Interface mutations in a nanobody against a bacterial SpoU-type methyltransferase

The starting design is a 119-residue nanobody modelled against a bacterial tRNA/rRNA methyltransferase SpoU type domain-containing protein. Its three binding loops (CDRs) cover a helix and the neighbouring loops and strands. Every structure and binding effect described here comes from computational prediction, not measurement. Residues are numbered sequentially along each chain.

Target sequence: MNKNTVVILDNIRSRENVGSIFRTSDAVGVKKIYLCGITPTPAVQFSISNFQFSKQSKKTDKIAKTALGAEKWVPWEYHKQTWRLIEQLKKEGYKIVALEKTRNAEDIFGFKSKSKVALIVGNEVNGLSPETLKRSHKIVAIPQYGQKESLNVAVAFGIATYLIVHNHY

Starting nanobody: QVQLAETGGGLVQPGGARTLSCAASESAFNIVVMGWYRQAPGKPRELVAEISNRGKIDYGDSLKGRFTISRDNAANTVNLQMNNLAPEDTALYYCNAHVYKDGGITDYWGQGTQVTVSS

In CDR1, Asn30, Val32 and Val33 lie against a surface running from target Asn104 to Pro130. CDR2 surrounds target Pro130 and forms salt bridges from its Glu50 to target Lys134 and from its Arg54 to target Glu100. In CDR3, Tyr100, Gly103 and Ile105 meet the target around Lys138 and Ile139. Each design below mutates the nanobody and is compared with the parent sequence, the best design up to that point.

Mutating Lys56 to Ile makes predicted binding far weaker. The lysine rests against target Asn126, Ser129 and Pro130, whereas the mutant cannot be placed reliably. Isoleucine branches close to the backbone and may fit this site poorly.

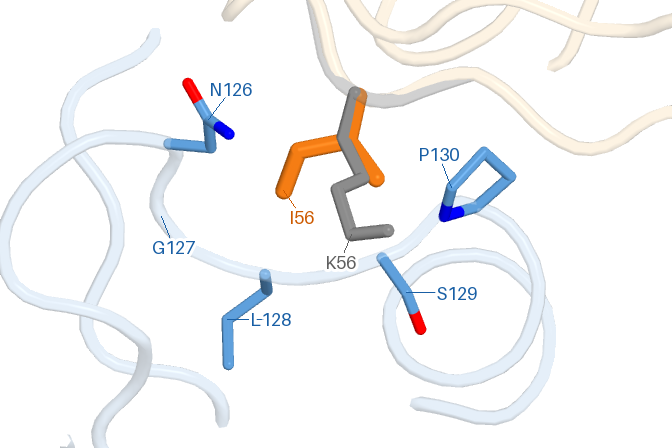
Lys56 to Ile, overlaid on the parent pose near target Asn126 to Pro130, with the old side chain gray, the new one orange and target residues blue. The close-ups each come from a single predicted structure, whose polar contacts are dashed; the text goes by what most predictions agree on, which may be fewer bonds.

With Ser52 to Leu, predicted affinity is much lower. Serine sits directly against target Pro130, and no dependable binding mode emerges with leucine, suggesting too little room for a large side chain.

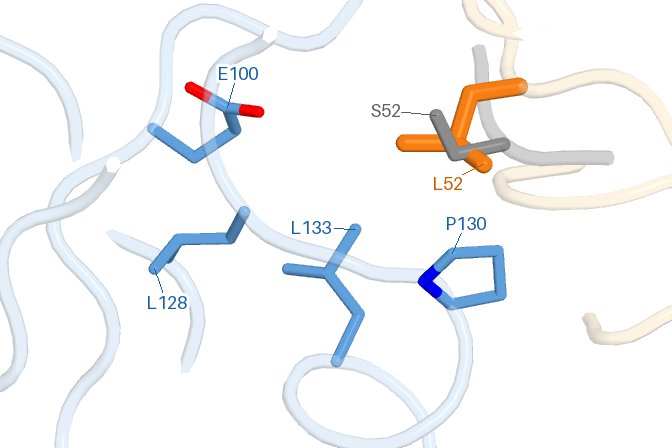
Ser52 to Leu beside target Glu100, Leu128, Pro130 and Leu133.

A design combining Val33 to Ile and Tyr100 to Phe is predicted to bind far worse. Val33 contacts target Pro130 and Leu133, while Tyr100 hydrogen-bonds to target Glu106 and the Ile139 backbone. Added bulk or the missing hydroxyl could be responsible, but the mutant's placement is uncertain.

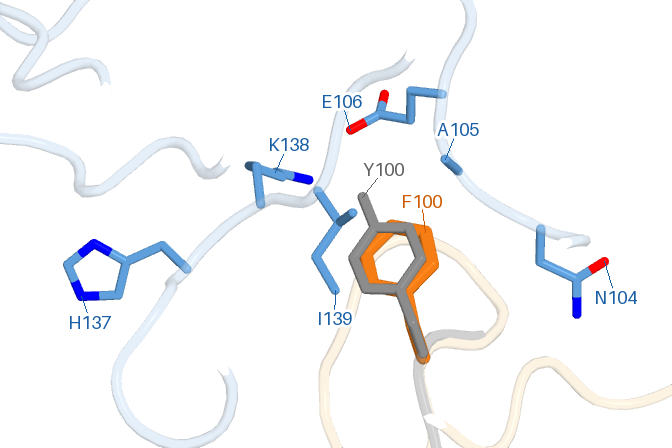
Tyr100 to Phe, overlaid on the parent pose near target Glu106, Lys138 and Ile139.

Ile105 to Ala is predicted to destabilize the complex greatly. Isoleucine covers target Ser136 and Ile139, which a methyl group probably cannot do, although the mutant gives no trustworthy structure to confirm this.

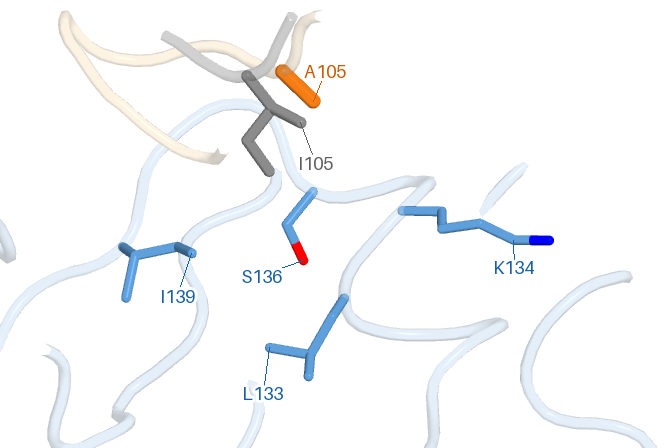
Ile105 to Ala, overlaid on the parent pose near target Ser136 and Ile139.

Together, Asn30 to Lys and Gly103 to Arg sharply lower predicted affinity. In the parent sequence, Asn30 touches target Asn104, and the Gly103 backbone hydrogen-bonds to target Lys138. The mutant's orientation is unresolved, but long positive side chains may be unwelcome near target Arg103 and Lys138.

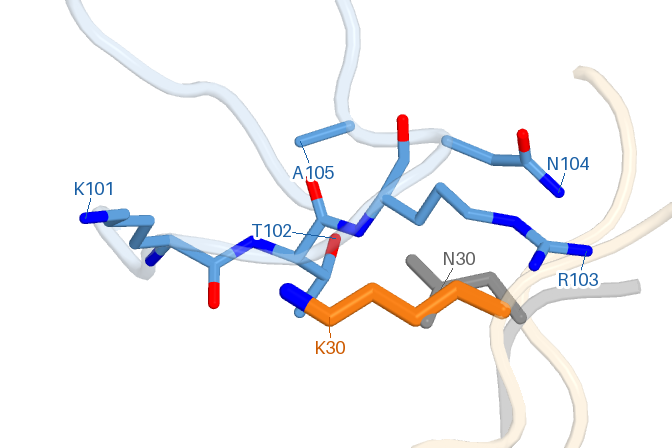
Asn30 to Lys, overlaid on the parent pose near target Lys101 to Ala105.

For Arg54 to Phe with Gly104 to Asp, predicted binding is far weaker. Phenylalanine cannot reproduce the arginine's salt bridge to target Glu100 or its hydrogen bond to the target Val125 backbone. Gly104 only grazes target His137, though replacing it could restrict the loop. No reliable complex forms in the prediction, and the two effects cannot be separated.

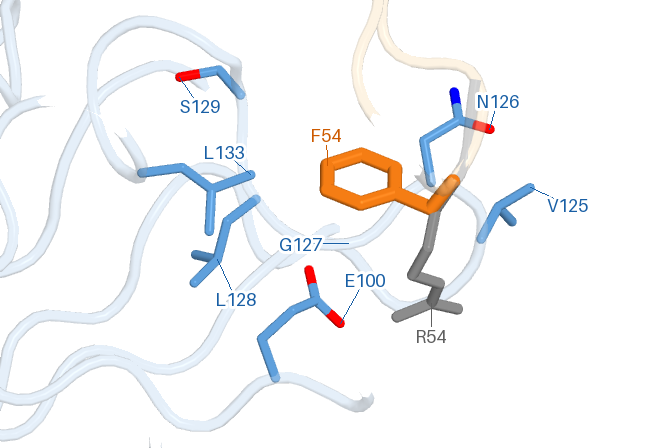
Arg54 to Phe, overlaid on the parent pose near target Glu100 and Val125.

A design combining Ser52 to Ala and Asp58 to Asn is predicted to bind better. Alanine keeps the contact with target Pro130, and asparagine hydrogen-bonds to target Glu131, where aspartate had placed a like charge. Relief of that repulsion plausibly helps, though neither mutation is tested alone. The gain comes despite lost hydrogen bonds from nanobody Tyr37 and Tyr100 to target Lys134 and Glu106, respectively. This design becomes the parent sequence.

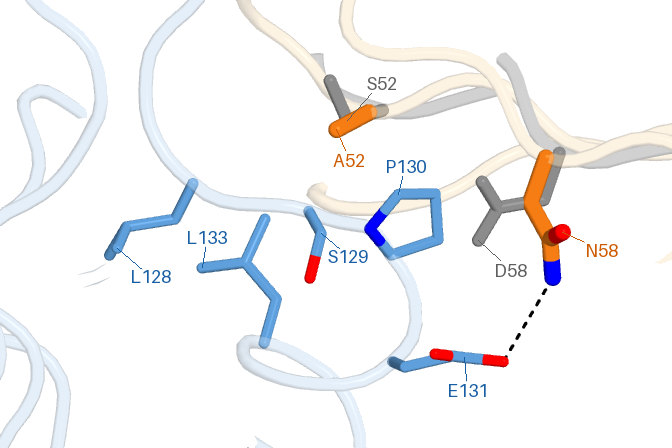
Ser52 to Ala and Asp58 to Asn beside target Pro130 and Glu131.

Ser27 to Gly with Asn58 to Phe leaves predicted affinity about the same. Position 27 loses a marginal contact with target Arg103, and phenylalanine lies against target Glu131 instead of hydrogen-bonding to it. Nanobody Tyr100 regains its bond to target Glu106, so gains and losses may cancel. Neither mutation is kept.

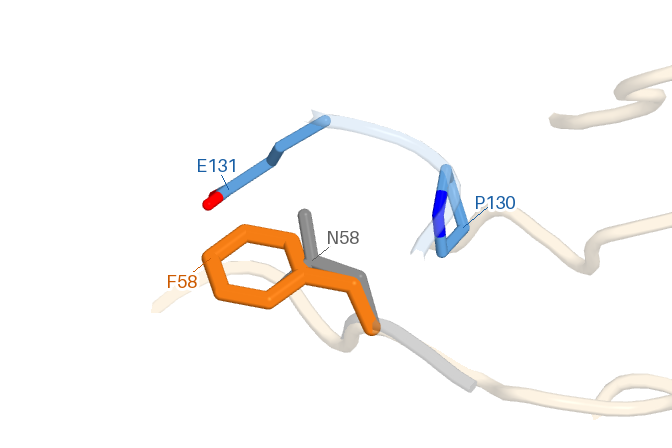
Asn58 to Phe beside target Pro130 and Glu131.

With Ala28 to Ser, predicted binding is stronger. Neither residue makes steady contact with the target, so the contacts do not explain the gain. Ser28 is carried forward.

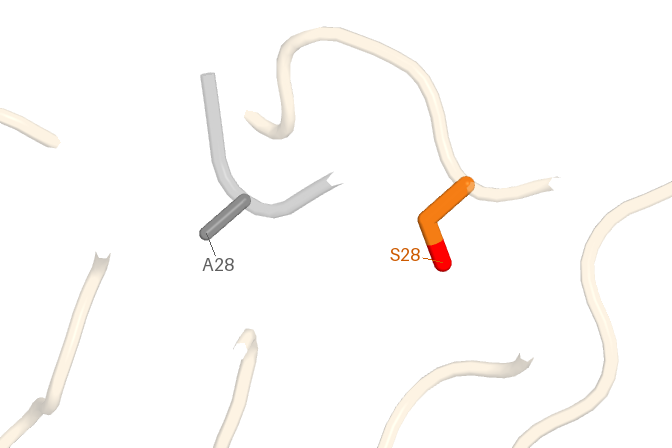
Ala28 to Ser, with the parent overlaid on the new pose and no target residue close enough to draw.

Phe29 to Leu and Lys56 to Tyr together raise predicted affinity. Tyrosine keeps the lysine's contacts with target Asn126, Ser129 and Pro130, adds target Leu128 and hydrogen-bonds to target Asn11. Leu29 only brushes the target, but its neighbours Ser27, Ser28 and Asn30 gain hydrogen bonds to target Arg103 and Asn104, suggesting that CDR1 settles differently. Nanobody Tyr100 loses its bond to the target Ile139 backbone. Both mutations enter the parent sequence, with their separate contributions unknown.

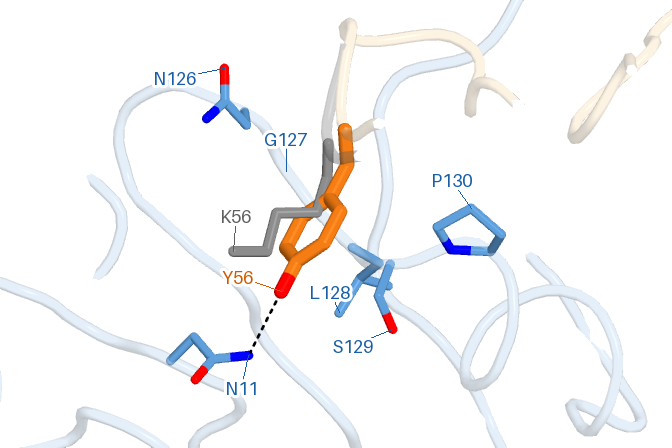
Lys56 to Tyr beside target Asn11 and Asn126 to Pro130.

The design with Asn30 to Ser and Arg54 to Ser is predicted to bind worse. Ser30 keeps the hydrogen bond to the target Arg103 backbone but not the one to target Thr102. Ser54 bonds to the target Asn126 backbone, probably a poor exchange for the arginine's links to target Glu100 and Val125.

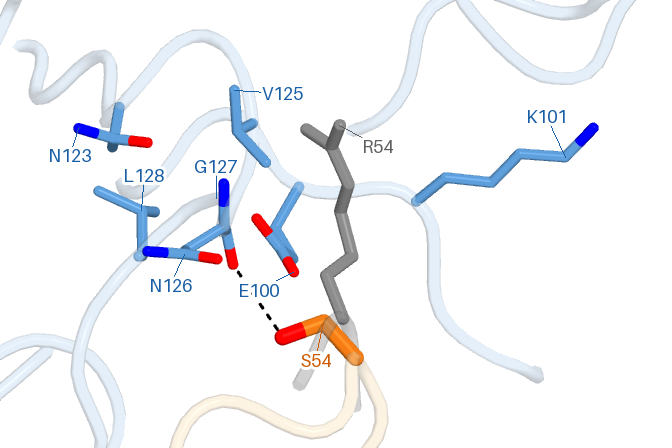
Arg54 to Ser beside target Glu100, Val125 and Asn126.

Arg54 to Glu alone lowers predicted affinity. The salt bridge with target Glu100 gives way to neighbouring negative charges, and nanobody Ser28, Asn53 and Asn58 lose hydrogen bonds to the target. This isolated change supports a preference for positive charge at position 54.

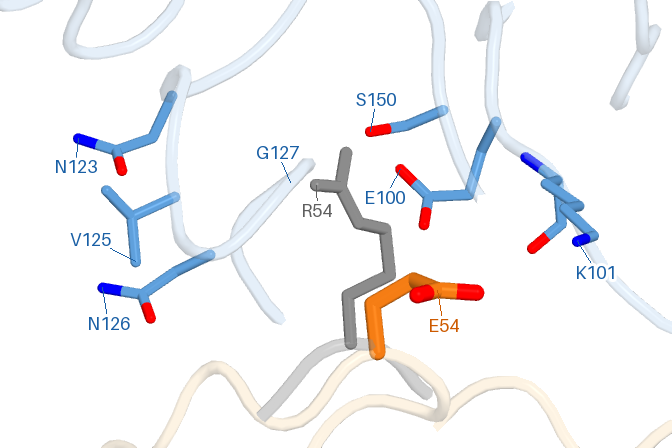
Arg54 to Glu beside target Glu100, Lys101 and Val125.

Pairing Ala52 to Ile with Tyr56 to Thr is predicted to destabilize the complex severely. Both original residues contact target Pro130, and the mutant finds no well-defined position. The result echoes the earlier leucine at 52 and isoleucine at 56, so crowding, branching near the backbone or both may be responsible.

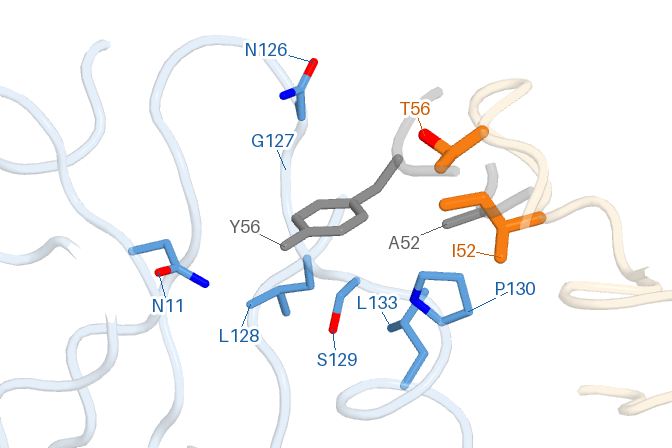
Ala52 to Ile and Tyr56 to Thr near target Asn11, Pro130 and Leu133.

With Asn30 to Tyr and Val32 to Asp, predicted binding is much weaker. Tyrosine still lies along target Thr102 to Asn104 but lacks the asparagine's bonds to Thr102 and Arg103. Aspartate hardly reaches target Leu133 and Ile139, which valine covers, and a charge beside this hydrophobic patch is probably costly.

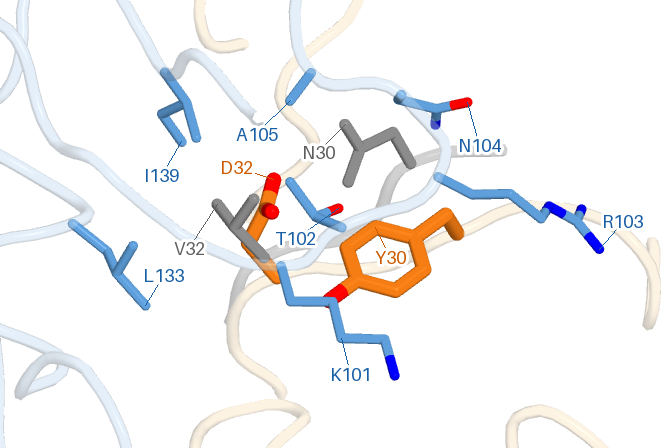
Asn30 to Tyr and Val32 to Asp near target Thr102 to Asn104, Leu133 and Ile139.

Tyr56 to Ser leaves predicted binding essentially unchanged. Serine loses the hydrogen bond to target Asn11 and only skims target Asn126 and Leu128 to Pro130. The tyrosine's contacts therefore seem dispensable, and the earlier gain may owe more to Leu29 or to removing the lysine. The parent sequence keeps Tyr56.

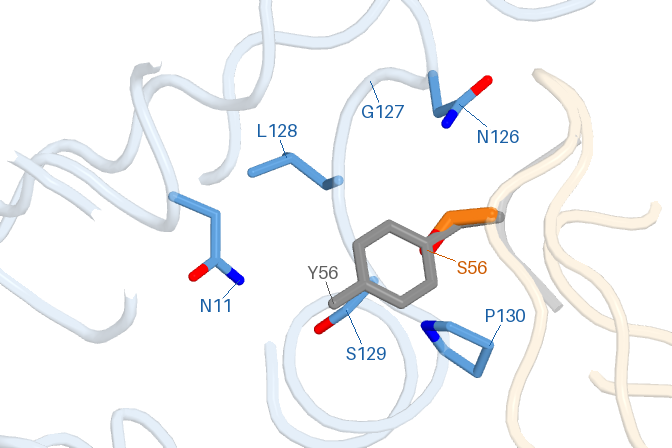
Tyr56 to Ser beside target Asn11 and Asn126 to Pro130.

Arg54 to Thr with Tyr100 to Trp gives far lower predicted affinity. Threonine touches target Glu100 without a salt bridge, and tryptophan lies against target His137 to Ile139 without the tyrosine's bond to target Glu106. CDR1 also loses hydrogen bonds. Simple contact appears not to replace these polar interactions, though either mutation could dominate.

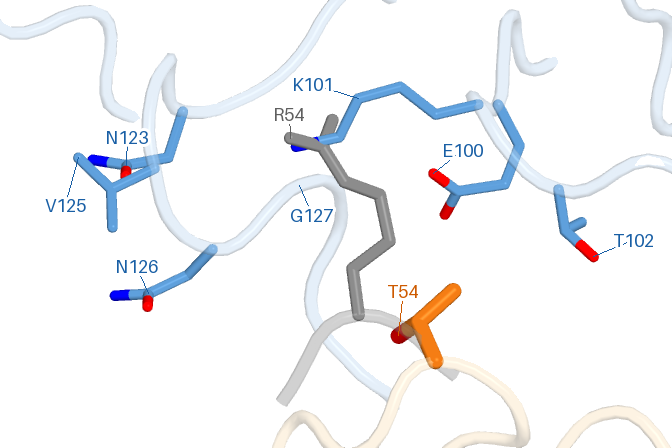
Arg54 to Thr beside target Glu100 and Val125 to Gly127.

The best design overall carries Ala28 to Ser, Phe29 to Leu, Ser52 to Ala, Lys56 to Tyr and Asp58 to Asn. It is predicted to bind far better than the starting design, and its interface is modelled with confidence.

Final nanobody: QVQLAETGGGLVQPGGARTLSCAASESSLNIVVMGWYRQAPGKPRELVAEIANRGYINYGDSLKGRFTISRDNAANTVNLQMNNLAPEDTALYYCNAHVYKDGGITDYWGQGTQVTVSS

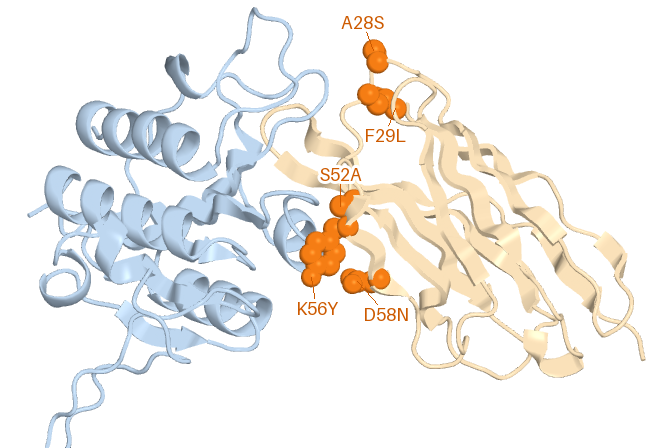
The final complex, with the target pale blue, the nanobody pale orange and side chains that differ from the start as orange spheres.

Against this target, the predictions favor a binder with arginine at 54 to pair with target Glu100, a small residue at 52 against target Pro130, and a substantial hydrophobic side chain at 105 over target Ile139. Paired mutations suggest, less firmly, a neutral residue at 58 beside target Glu131, valines at 32 and 33 on the patch around target Leu133, asparagine at 30 bonding to target Thr102 and Arg103, and tyrosine at 100 reaching target Glu106. Binder position 56 accepts tyrosine or serine about equally. The predictions disfavor bulk at 52, branching near the backbone at 56 and negative charge facing target Glu100, and probably also acidic residues at 32 or 58 and charged replacements for the CDR3 glycines.